# Fitting an antibody to a Sel1 repeat protein

Let's begin with one aspartate on the target. It sits in a helix, two residues along from an arginine, and three arginines of our starting antibody pair with it. Elsewhere, the site offers a helical stretch rich in leucine and alanine. The target is a Sel1 repeat family protein from *Plectus sambesii*, possibly just one domain of it.

Here is the target: MYGMGKGVPQSDEEAVKWSRKAAEQGYAEAQFIMGMMYQEGKGVPQSDEEAVKWYKKAAGQGLAEAQANLGVMYQNGQGVPRSDEEAVKWYKKAAGQGLAEAQAYLALINMEKPGDQ

And here is the starting antibody Fv: VH: QVHLVQSGSELKKPGASVKVSCKASGYSITNLLFKWVRQAPGQGLEWMGWINLKYSLIAYAQGFTGRFVFSLDTSVDTAFLEISSLKTEDTGIYYCATSYRVSDSSSGSTSKTVEVWGRGTLVTVSS VL: QSVLTQPPSASGTPGQSVNISCSGSSSIIRSLRIYWYQQLPGTAPKLLIYRNGERPSGVPDRFSGSKSDTSASLAISGLRSEDEADYYCATIEYFKLRELFGGGTKLTVL

Predicted starting complex, target first:
Amino acid sequence: MYGMGKGVPQSDEEAVKWSRKAAEQGYAEAQFIMGMMYQEGKGVPQSDEEAVKWYKKAAGQGLAEAQANLGVMYQNGQGVPRSDEEAVKWYKKAAGQGLAEAQAYLALINMEKPGDQ
Amino acid sequence: QVHLVQSGSELKKPGASVKVSCKASGYSITNLLFKWVRQAPGQGLEWMGWINLKYSLIAYAQGFTGRFVFSLDTSVDTAFLEISSLKTEDTGIYYCATSYRVSDSSSGSTSKTVEVWGRGTLVTVSS
Amino acid sequence: QSVLTQPPSASGTPGQSVNISCSGSSSIIRSLRIYWYQQLPGTAPKLLIYRNGERPSGVPDRFSGSKSDTSASLAISGLRSEDEADYYCATIEYFKLRELFGGGTKLTVL
């Protein structure tokens, strides 16, 4: 549970405050957490656009979880125009790092193209 | 186009096992994402899980771990659902399904989804 | 309890329009693609609407889908007696690797 340090936050708003500081310093895990907080509206007003901005930063630093989540945002058209091509690109990067969720996401997107070689 | 043919109805006693088959024709099952869906009598649709060989995905819904096992046999292009230690509450219709997209510029999009369901297999579990 | 909530029944008369709602949290309805299935009595479900409002080949355009932040809607215009069926909304929660079905709505055509 990132965003909780030794002075454990009492609320989602305090967790966001701590996570934002680390994310602004460039820590990819904190950037990923900020993306999730915006996506769910936990401690901040919900915003897919803001979630994508943070996921892009963490994914650009190579964080596999952020790459996978960015792929889902493209697949659903959340905060970005929908693009299965972009989704697959990001899923492949995360799967190439061994992230099992990204393999599952590739399986699910392939459901829409059986027999594709 | 994909066609799914499911095995016939089963009548079982509690404690027995059953293996439902779902044979695909028209495509190799290596690339297909199968899902299994249960429908108890008079009830709605219940997602049981997914299986896909190409990406090594096997996912079970909560409540379908343990006694429910999905498998694939590429030599006969068939997906299987095995239920062990059957309970009367397992009574229902068990569907297999998969989906795929085809190109279609006439719709205002680059593709359309085709989803194929088997007819369902009734499994009745009673004393 | 279903994460996607549908009214258990709906009704209409031939030629009219009917809407079937599918409610859920904003994180689900706003964020995820919503599918609709038609299940005629004694038959397997049939995909009716995918990606919120797209139709598979063979589904007439009198079936349409839309959504807002917390609700999706299936609209059926020009209602016919053959539309009497159960209708389910559904989605895939990619982040949780699961598929969700609504509880279903039995449509009666009077």

Every structure and binding effect we discuss is predicted, and none is measured. H: and L: mark the antibody's heavy and light chains, each numbered sequentially, while unprefixed residues, like that aspartate, Asp84, belong to the target. We compare each variant with the baseline, the best design so far.

## H:Y55L/H:Y100A/L:S31Y

H:Tyr55, in CDR-H2, rests on Leu106 and Ala107. H:Tyr100, in CDR-H3, leans on Pro114, and L:Ser31, in CDR-L1, hydrogen-bonds to Gln78. With these substitutions, the predicted complex seems far more loosely bound. No reliable pose emerges. Losing the aromatic rings may be costly, but we cannot separate the three changes here.

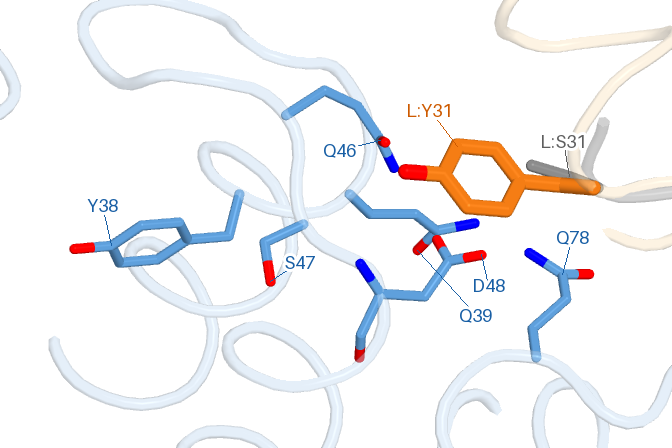
L:S31Y is overlaid on the baseline pose near Gln46, Asp48 and Gln78, with the old side chain gray, the new one orange and target residues blue. Each close-up shows one of several predicted models, with close polar atoms joined by dashes; some don't hold up in repeat predictions, and the text doesn't count them.

## H:K54R/H:L57E/H:R101D

In CDR-H2, H:Lys54 has no lasting contact, while H:Leu57 covers Ala104 and Ala107. H:Arg101, in CDR-H3, forms a salt bridge with Asp84. This form is predicted to perform far worse than the baseline, and its placement is uncertain. One new carboxylate would face a nonpolar patch and the other an acid, so either could be responsible.

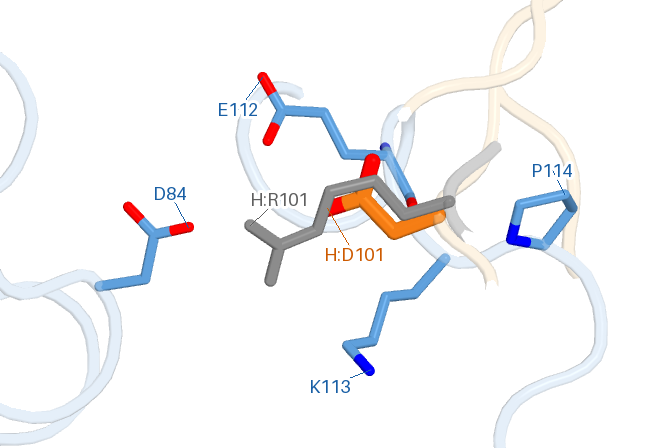
H:R101D is overlaid on the baseline pose near Asp84, Glu112, Lys113 and Pro114.

## L:R51Y

L:Arg51, in CDR-L2, also pairs with Asp84, but lies close to the like charge of Arg82. Predicted binding after this substitution is, tentatively, unchanged, so we keep the arginine. The tyrosine packs against Arg82 and hydrogen-bonds to Asp84. These contacts, with relief from repulsion, may offset the lost salt bridge.

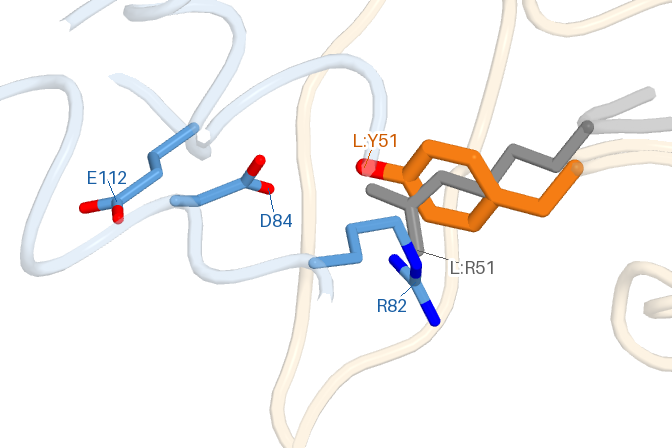
L:R51Y appears with Arg82, Asp84 and Glu112.

## H:Y55M

Now we change only the tyrosine lying on Leu106 and Ala107. With methionine there, the modelled complex seems much more loosely bound, and no trustworthy pose is found. Methionine is nonpolar but flexible, which suggests that this patch needs something more, perhaps a broad, rigid ring.

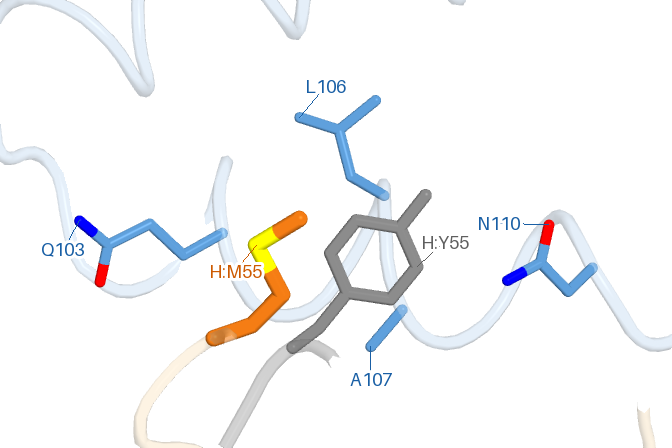
H:Y55M appears with Gln103, Leu106, Ala107 and Asn110.

## L:L32F

L:Leu32, in CDR-L1, just grazes Asn76 and Gln78. The phenylalanine form is predicted to perform on a par with the baseline, which stands. The ring only brushes Asn76. Nearby, L:Ser31 gains a backbone hydrogen bond to Asn76 and L:Arg33 stops packing on Arg82. This position is probably too peripheral for the ring to help.

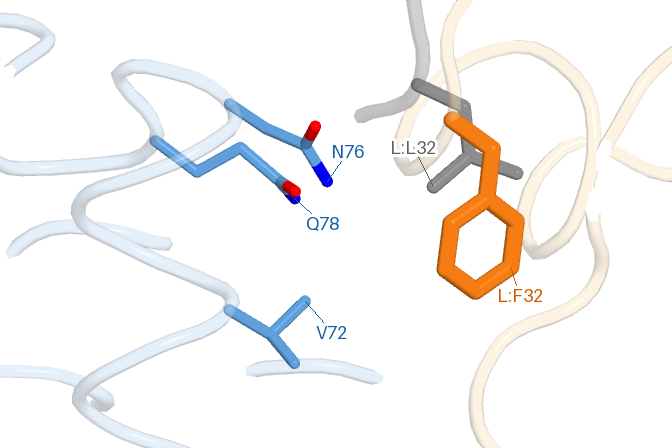
L:L32F appears with Val72, Asn76 and Gln78.

## H:Y55D/L:L32Y/L:Y94H

To those two positions we add L:Tyr94 in CDR-L3. It nestles among Val72, Gln75, Tyr105 and Leu108, hydrogen-bonding to Gln75 and, through its backbone, to Tyr105. Predicted binding after these substitutions is sharply reduced, with no dependable pose. Losing the H:Tyr55 ring could be enough, so we learn little about the other two changes.

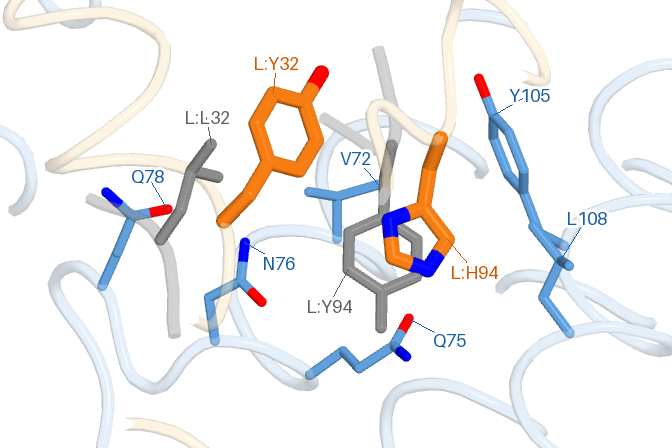
L:Y94H and L:L32Y appear with Val72, Gln75, Asn76, Gln78, Tyr105 and Leu108.

## H:Y55F

What if the tyrosine on Leu106 and Ala107 gives up only its hydroxyl? The predicted complex seems about as tightly bound, and the baseline stays. Phenylalanine covers the same residues. Since every variant with leucine, methionine or aspartate here fares badly, the aromatic ring is probably what matters.

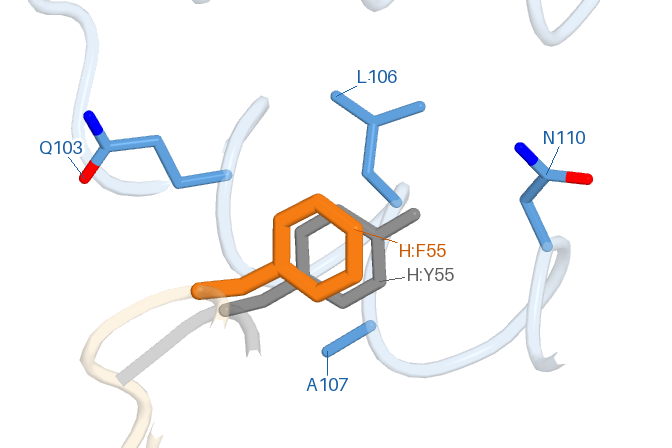
H:Y55F appears with Gln103, Leu106, Ala107 and Asn110.

## H:W50Y/L:R33E/L:Y94N

H:Trp50, in CDR-H2, lies against Leu108, as does L:Tyr94. L:Arg33, in CDR-L1, pairs with Asp84, touches Arg82 and hydrogen-bonds to the Gln75 backbone. This form is predicted to perform worse than the baseline. The pose shifts: H:Tyr50 meets Ala104, L:Glu33 scarcely reaches the target, and L:Asn94 keeps only a hydrogen bond to Tyr105. Both the lost salt bridge and the reduced packing on Leu108 could contribute.

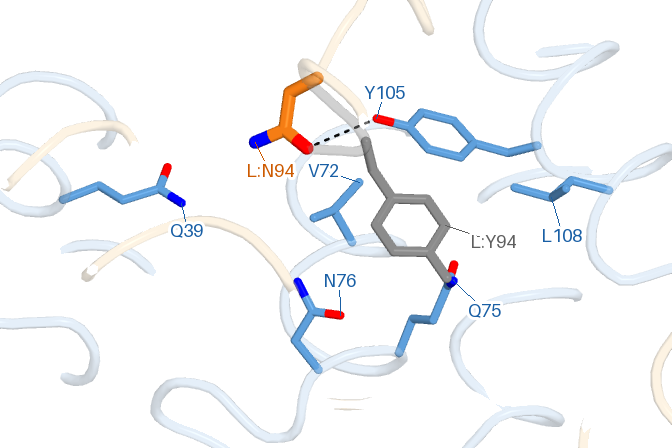
L:Y94N appears with Val72, Gln75, Tyr105 and Leu108.

## H:L33Q

H:Leu33, in CDR-H1, sits against Leu108 and Met111. Predicted binding with glutamine in its place is, tentatively, reduced. Glutamine still reaches Leu108 but loses Met111. A polar amide is probably a poor match for these greasy neighbors.

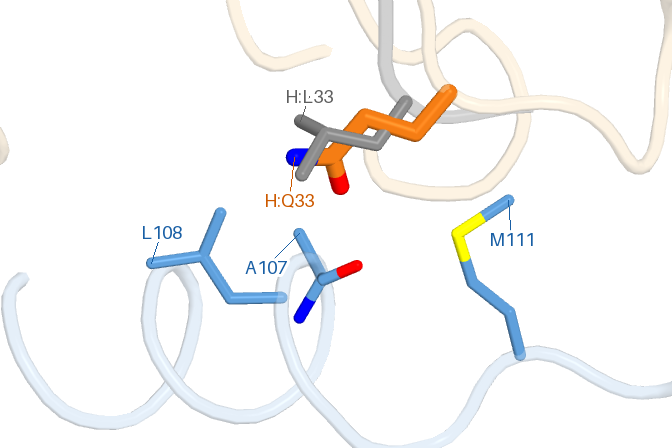
H:L33Q appears with Ala107, Leu108 and Met111.

## L:Y94P

This time L:Tyr94, with its contacts to Val72, Gln75, Tyr105 and Leu108, changes alone. With proline, the modelled complex seems more loosely bound. Proline keeps the packing and backbone hydrogen bond with Tyr105 but loses the rest. Apparently it takes a larger side chain to span the two helices here.

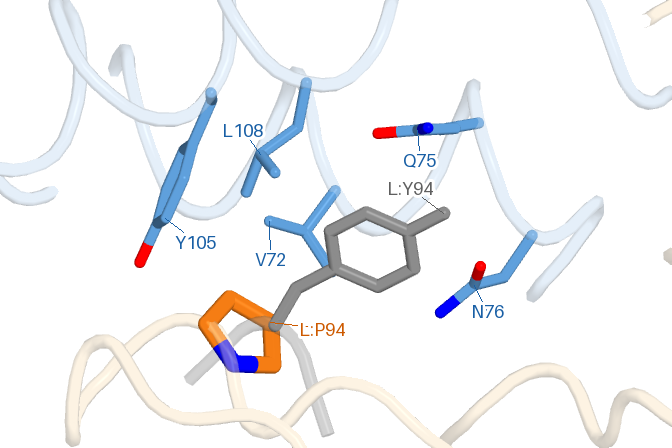
L:Y94P appears with Val72, Gln75, Tyr105 and Leu108.

## L:F95M

Next door in CDR-L3, L:Phe95 touches Gln39, Asn69 and Val72. The methionine form is predicted to perform better, and it becomes our baseline. Methionine keeps Asn69 and Val72 but lets go of Gln39. L:Tyr94 gains a hydrogen bond to the Leu108 backbone, although L:Arg30 loses its bond to Gln46. Perhaps the flexible side chain lets the loop settle more comfortably.

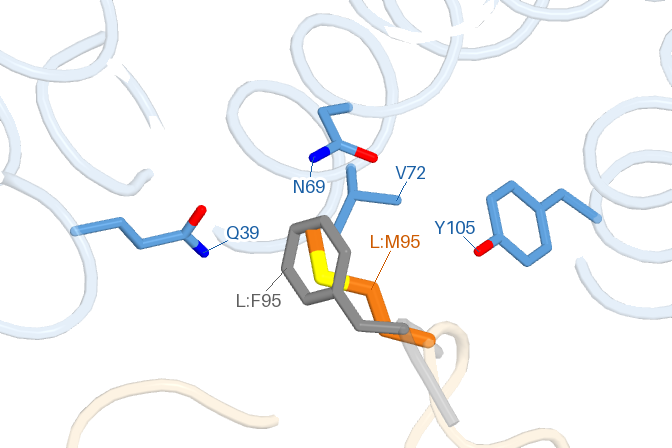
L:F95M appears with Gln39, Asn69, Val72 and Tyr105.

## L:S31Y

In this baseline, L:Ser31 simply rests against Gln78. Predicted binding with tyrosine is, tentatively, improved, and we carry it forward alongside L:F95M. The tyrosine packs on Asn76 and Gln78, hydrogen-bonds to Asp48 and makes a backbone hydrogen bond to Arg82. Its longer reach likely explains the gain. Notice that this same substitution is in our first variant, where its companions probably mask any benefit.

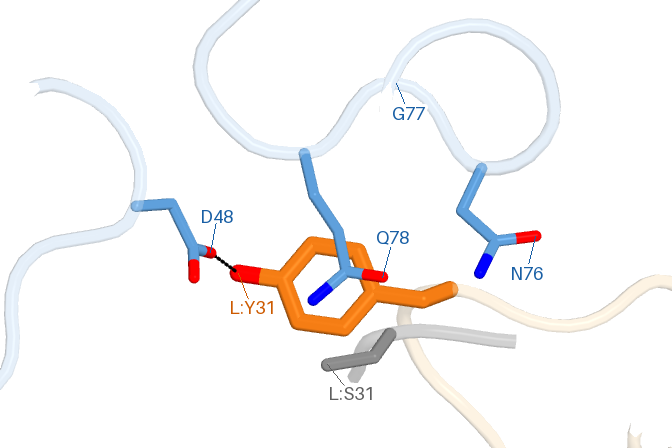
L:S31Y appears with Asp48, Asn76, Gly77 and Gln78.

## L:R33Y

L:Arg33 still pairs with Asp84 while sitting near the positive Arg82. With tyrosine, the predicted complex seems more loosely bound. The new side chain packs on Arg82 and hydrogen-bonds to it, but the salt bridge goes. The pose shifts, and L:Tyr94 loses its hydrogen bonds to the backbone of Leu108 and Ile109. Unlike at L:Arg51, tyrosine here leaves Asp84 unengaged, which may explain the difference.

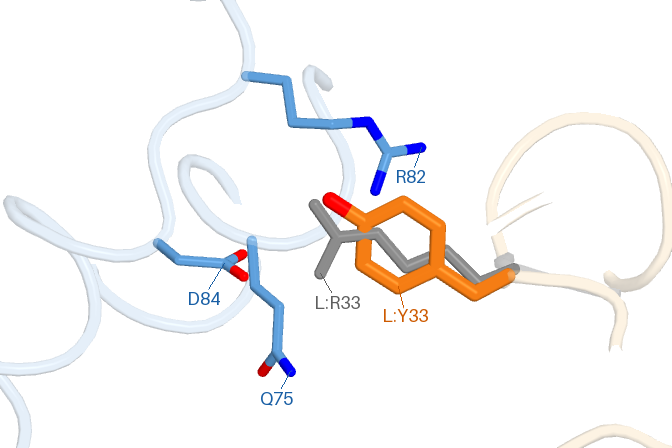
L:R33Y appears with Gln75, Arg82 and Asp84.

## H:S56P/H:V102S/L:R33Y

Here the same replacement of Asp84's partner joins changes at H:Ser56 in CDR-H2 and H:Val102 in CDR-H3, neither of which has a steady target contact. This form is predicted to perform worse than the baseline. H:Pro56 skims Gln103 and Ala104, H:Ser102 stays out of contact, and L:Tyr33 again engages Arg82. Given its result alone, L:R33Y is the likeliest cause.

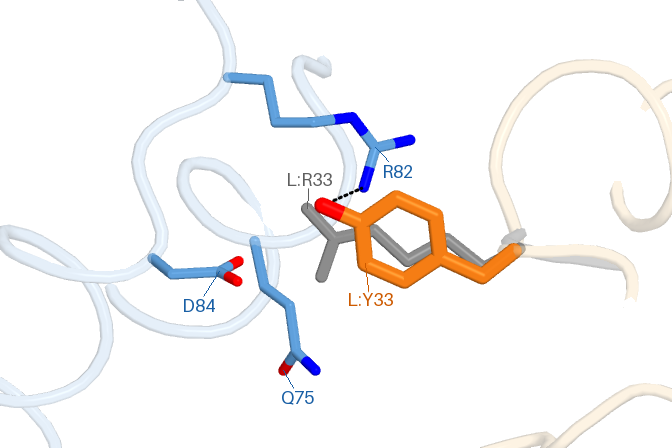
L:R33Y appears in this combination with Gln75, Arg82 and Asp84.

## H:V102S

Now we isolate H:Val102, which has no regular partner on the target. Predicted binding after the substitution is, tentatively, unchanged, and we retain valine. Serine finds no partner either, though H:Leu33 loses touch with Leu108. The position seems to contribute little.

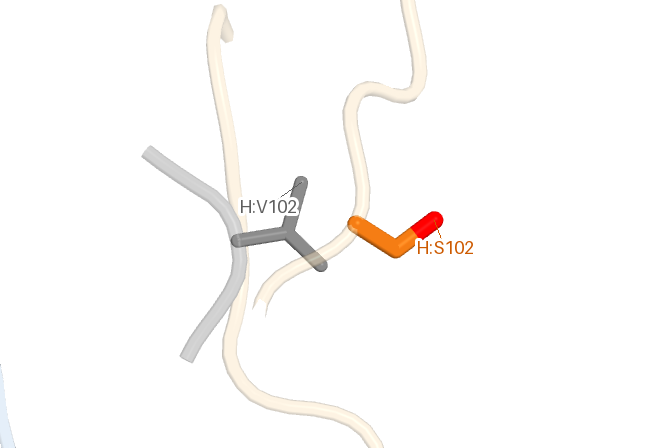
H:V102S is shown with the old binder overlaid on the new pose and no target residue near enough to draw.

## L:I92Y

L:Ile92, in CDR-L3, makes only glancing contact with Leu108. With tyrosine, the modelled complex seems more loosely bound. The ring does reach Met111, so the contacts don't explain the decline. An added contact need not mean a better design.

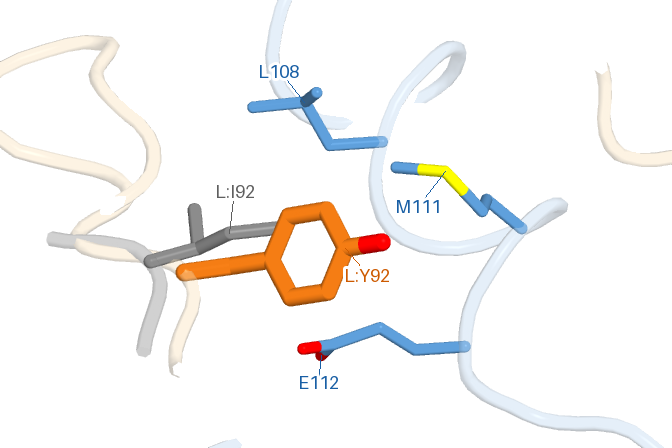
L:I92Y appears with Leu108, Met111 and Glu112.

## H:N31D/H:S56P/H:T113N

H:Asn31, in CDR-H1, and H:Ser56 have no lasting contacts, and H:Thr113, in CDR-H3, only brushes Met111. This form is predicted to perform better than the baseline, and we keep all three substitutions. H:Asn113 hydrogen-bonds to the backbone of Glu112 and Lys113, while H:Asp31 grazes Met111 and H:Pro56 skims Gln103 and Ala104. H:Leu33, H:Tyr55 and H:Leu57 extend their packing. The amide may secure the target's loop and the proline may stiffen CDR-H2, but no variant isolates any of the three.

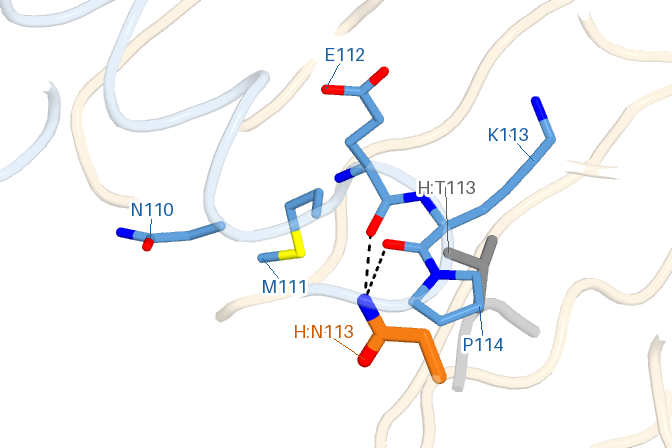
H:T113N appears with Asn110, Met111, Glu112, Lys113 and Pro114.

## The resulting design

The best design overall carries H:N31D/H:S56P/H:T113N/L:S31Y/L:F95M. It is predicted to bind far better than the starting antibody, and its interface is modelled with confidence.

Here is its sequence: VH: QVHLVQSGSELKKPGASVKVSCKASGYSITDLLFKWVRQAPGQGLEWMGWINLKYPLIAYAQGFTGRFVFSLDTSVDTAFLEISSLKTEDTGIYYCATSYRVSDSSSGSTSKNVEVWGRGTLVTVSS VL: QSVLTQPPSASGTPGQSVNISCSGSSSIIRYLRIYWYQQLPGTAPKLLIYRNGERPSGVPDRFSGSKSDTSASLAISGLRSEDEADYYCATIEYMKLRELFGGGTKLTVL

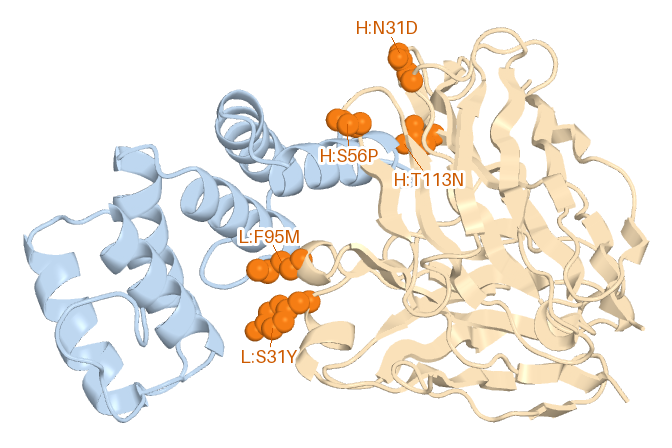
The whole final complex shows the target in pale blue, the binder in pale orange and the side chains that differ from the start as orange spheres.

## What this target wants

The predictions favor nonpolar coverage of the helix from Ala104 to Met111. That means an aromatic ring at H:55 and leucine at H:33, supported by H:Trp50 and H:Leu57, which are never changed alone. They favor tyrosine at L:94, spanning from Gln75 to Leu108, with flexible methionine beside it at L:95.

On the polar side, they favor arginine at L:33 for Asp84 and tyrosine at L:31 to reach Asp48, while L:51 accepts arginine or tyrosine. Asparagine at H:113 offers hydrogen bonds to the target's loop backbone, though its support comes only as part of a trio.

Finally, the predictions argue against removing the ring at H:55, making H:33 polar, shrinking L:94, putting tyrosine at L:92 or giving up the salt bridge from L:Arg33 to Asp84.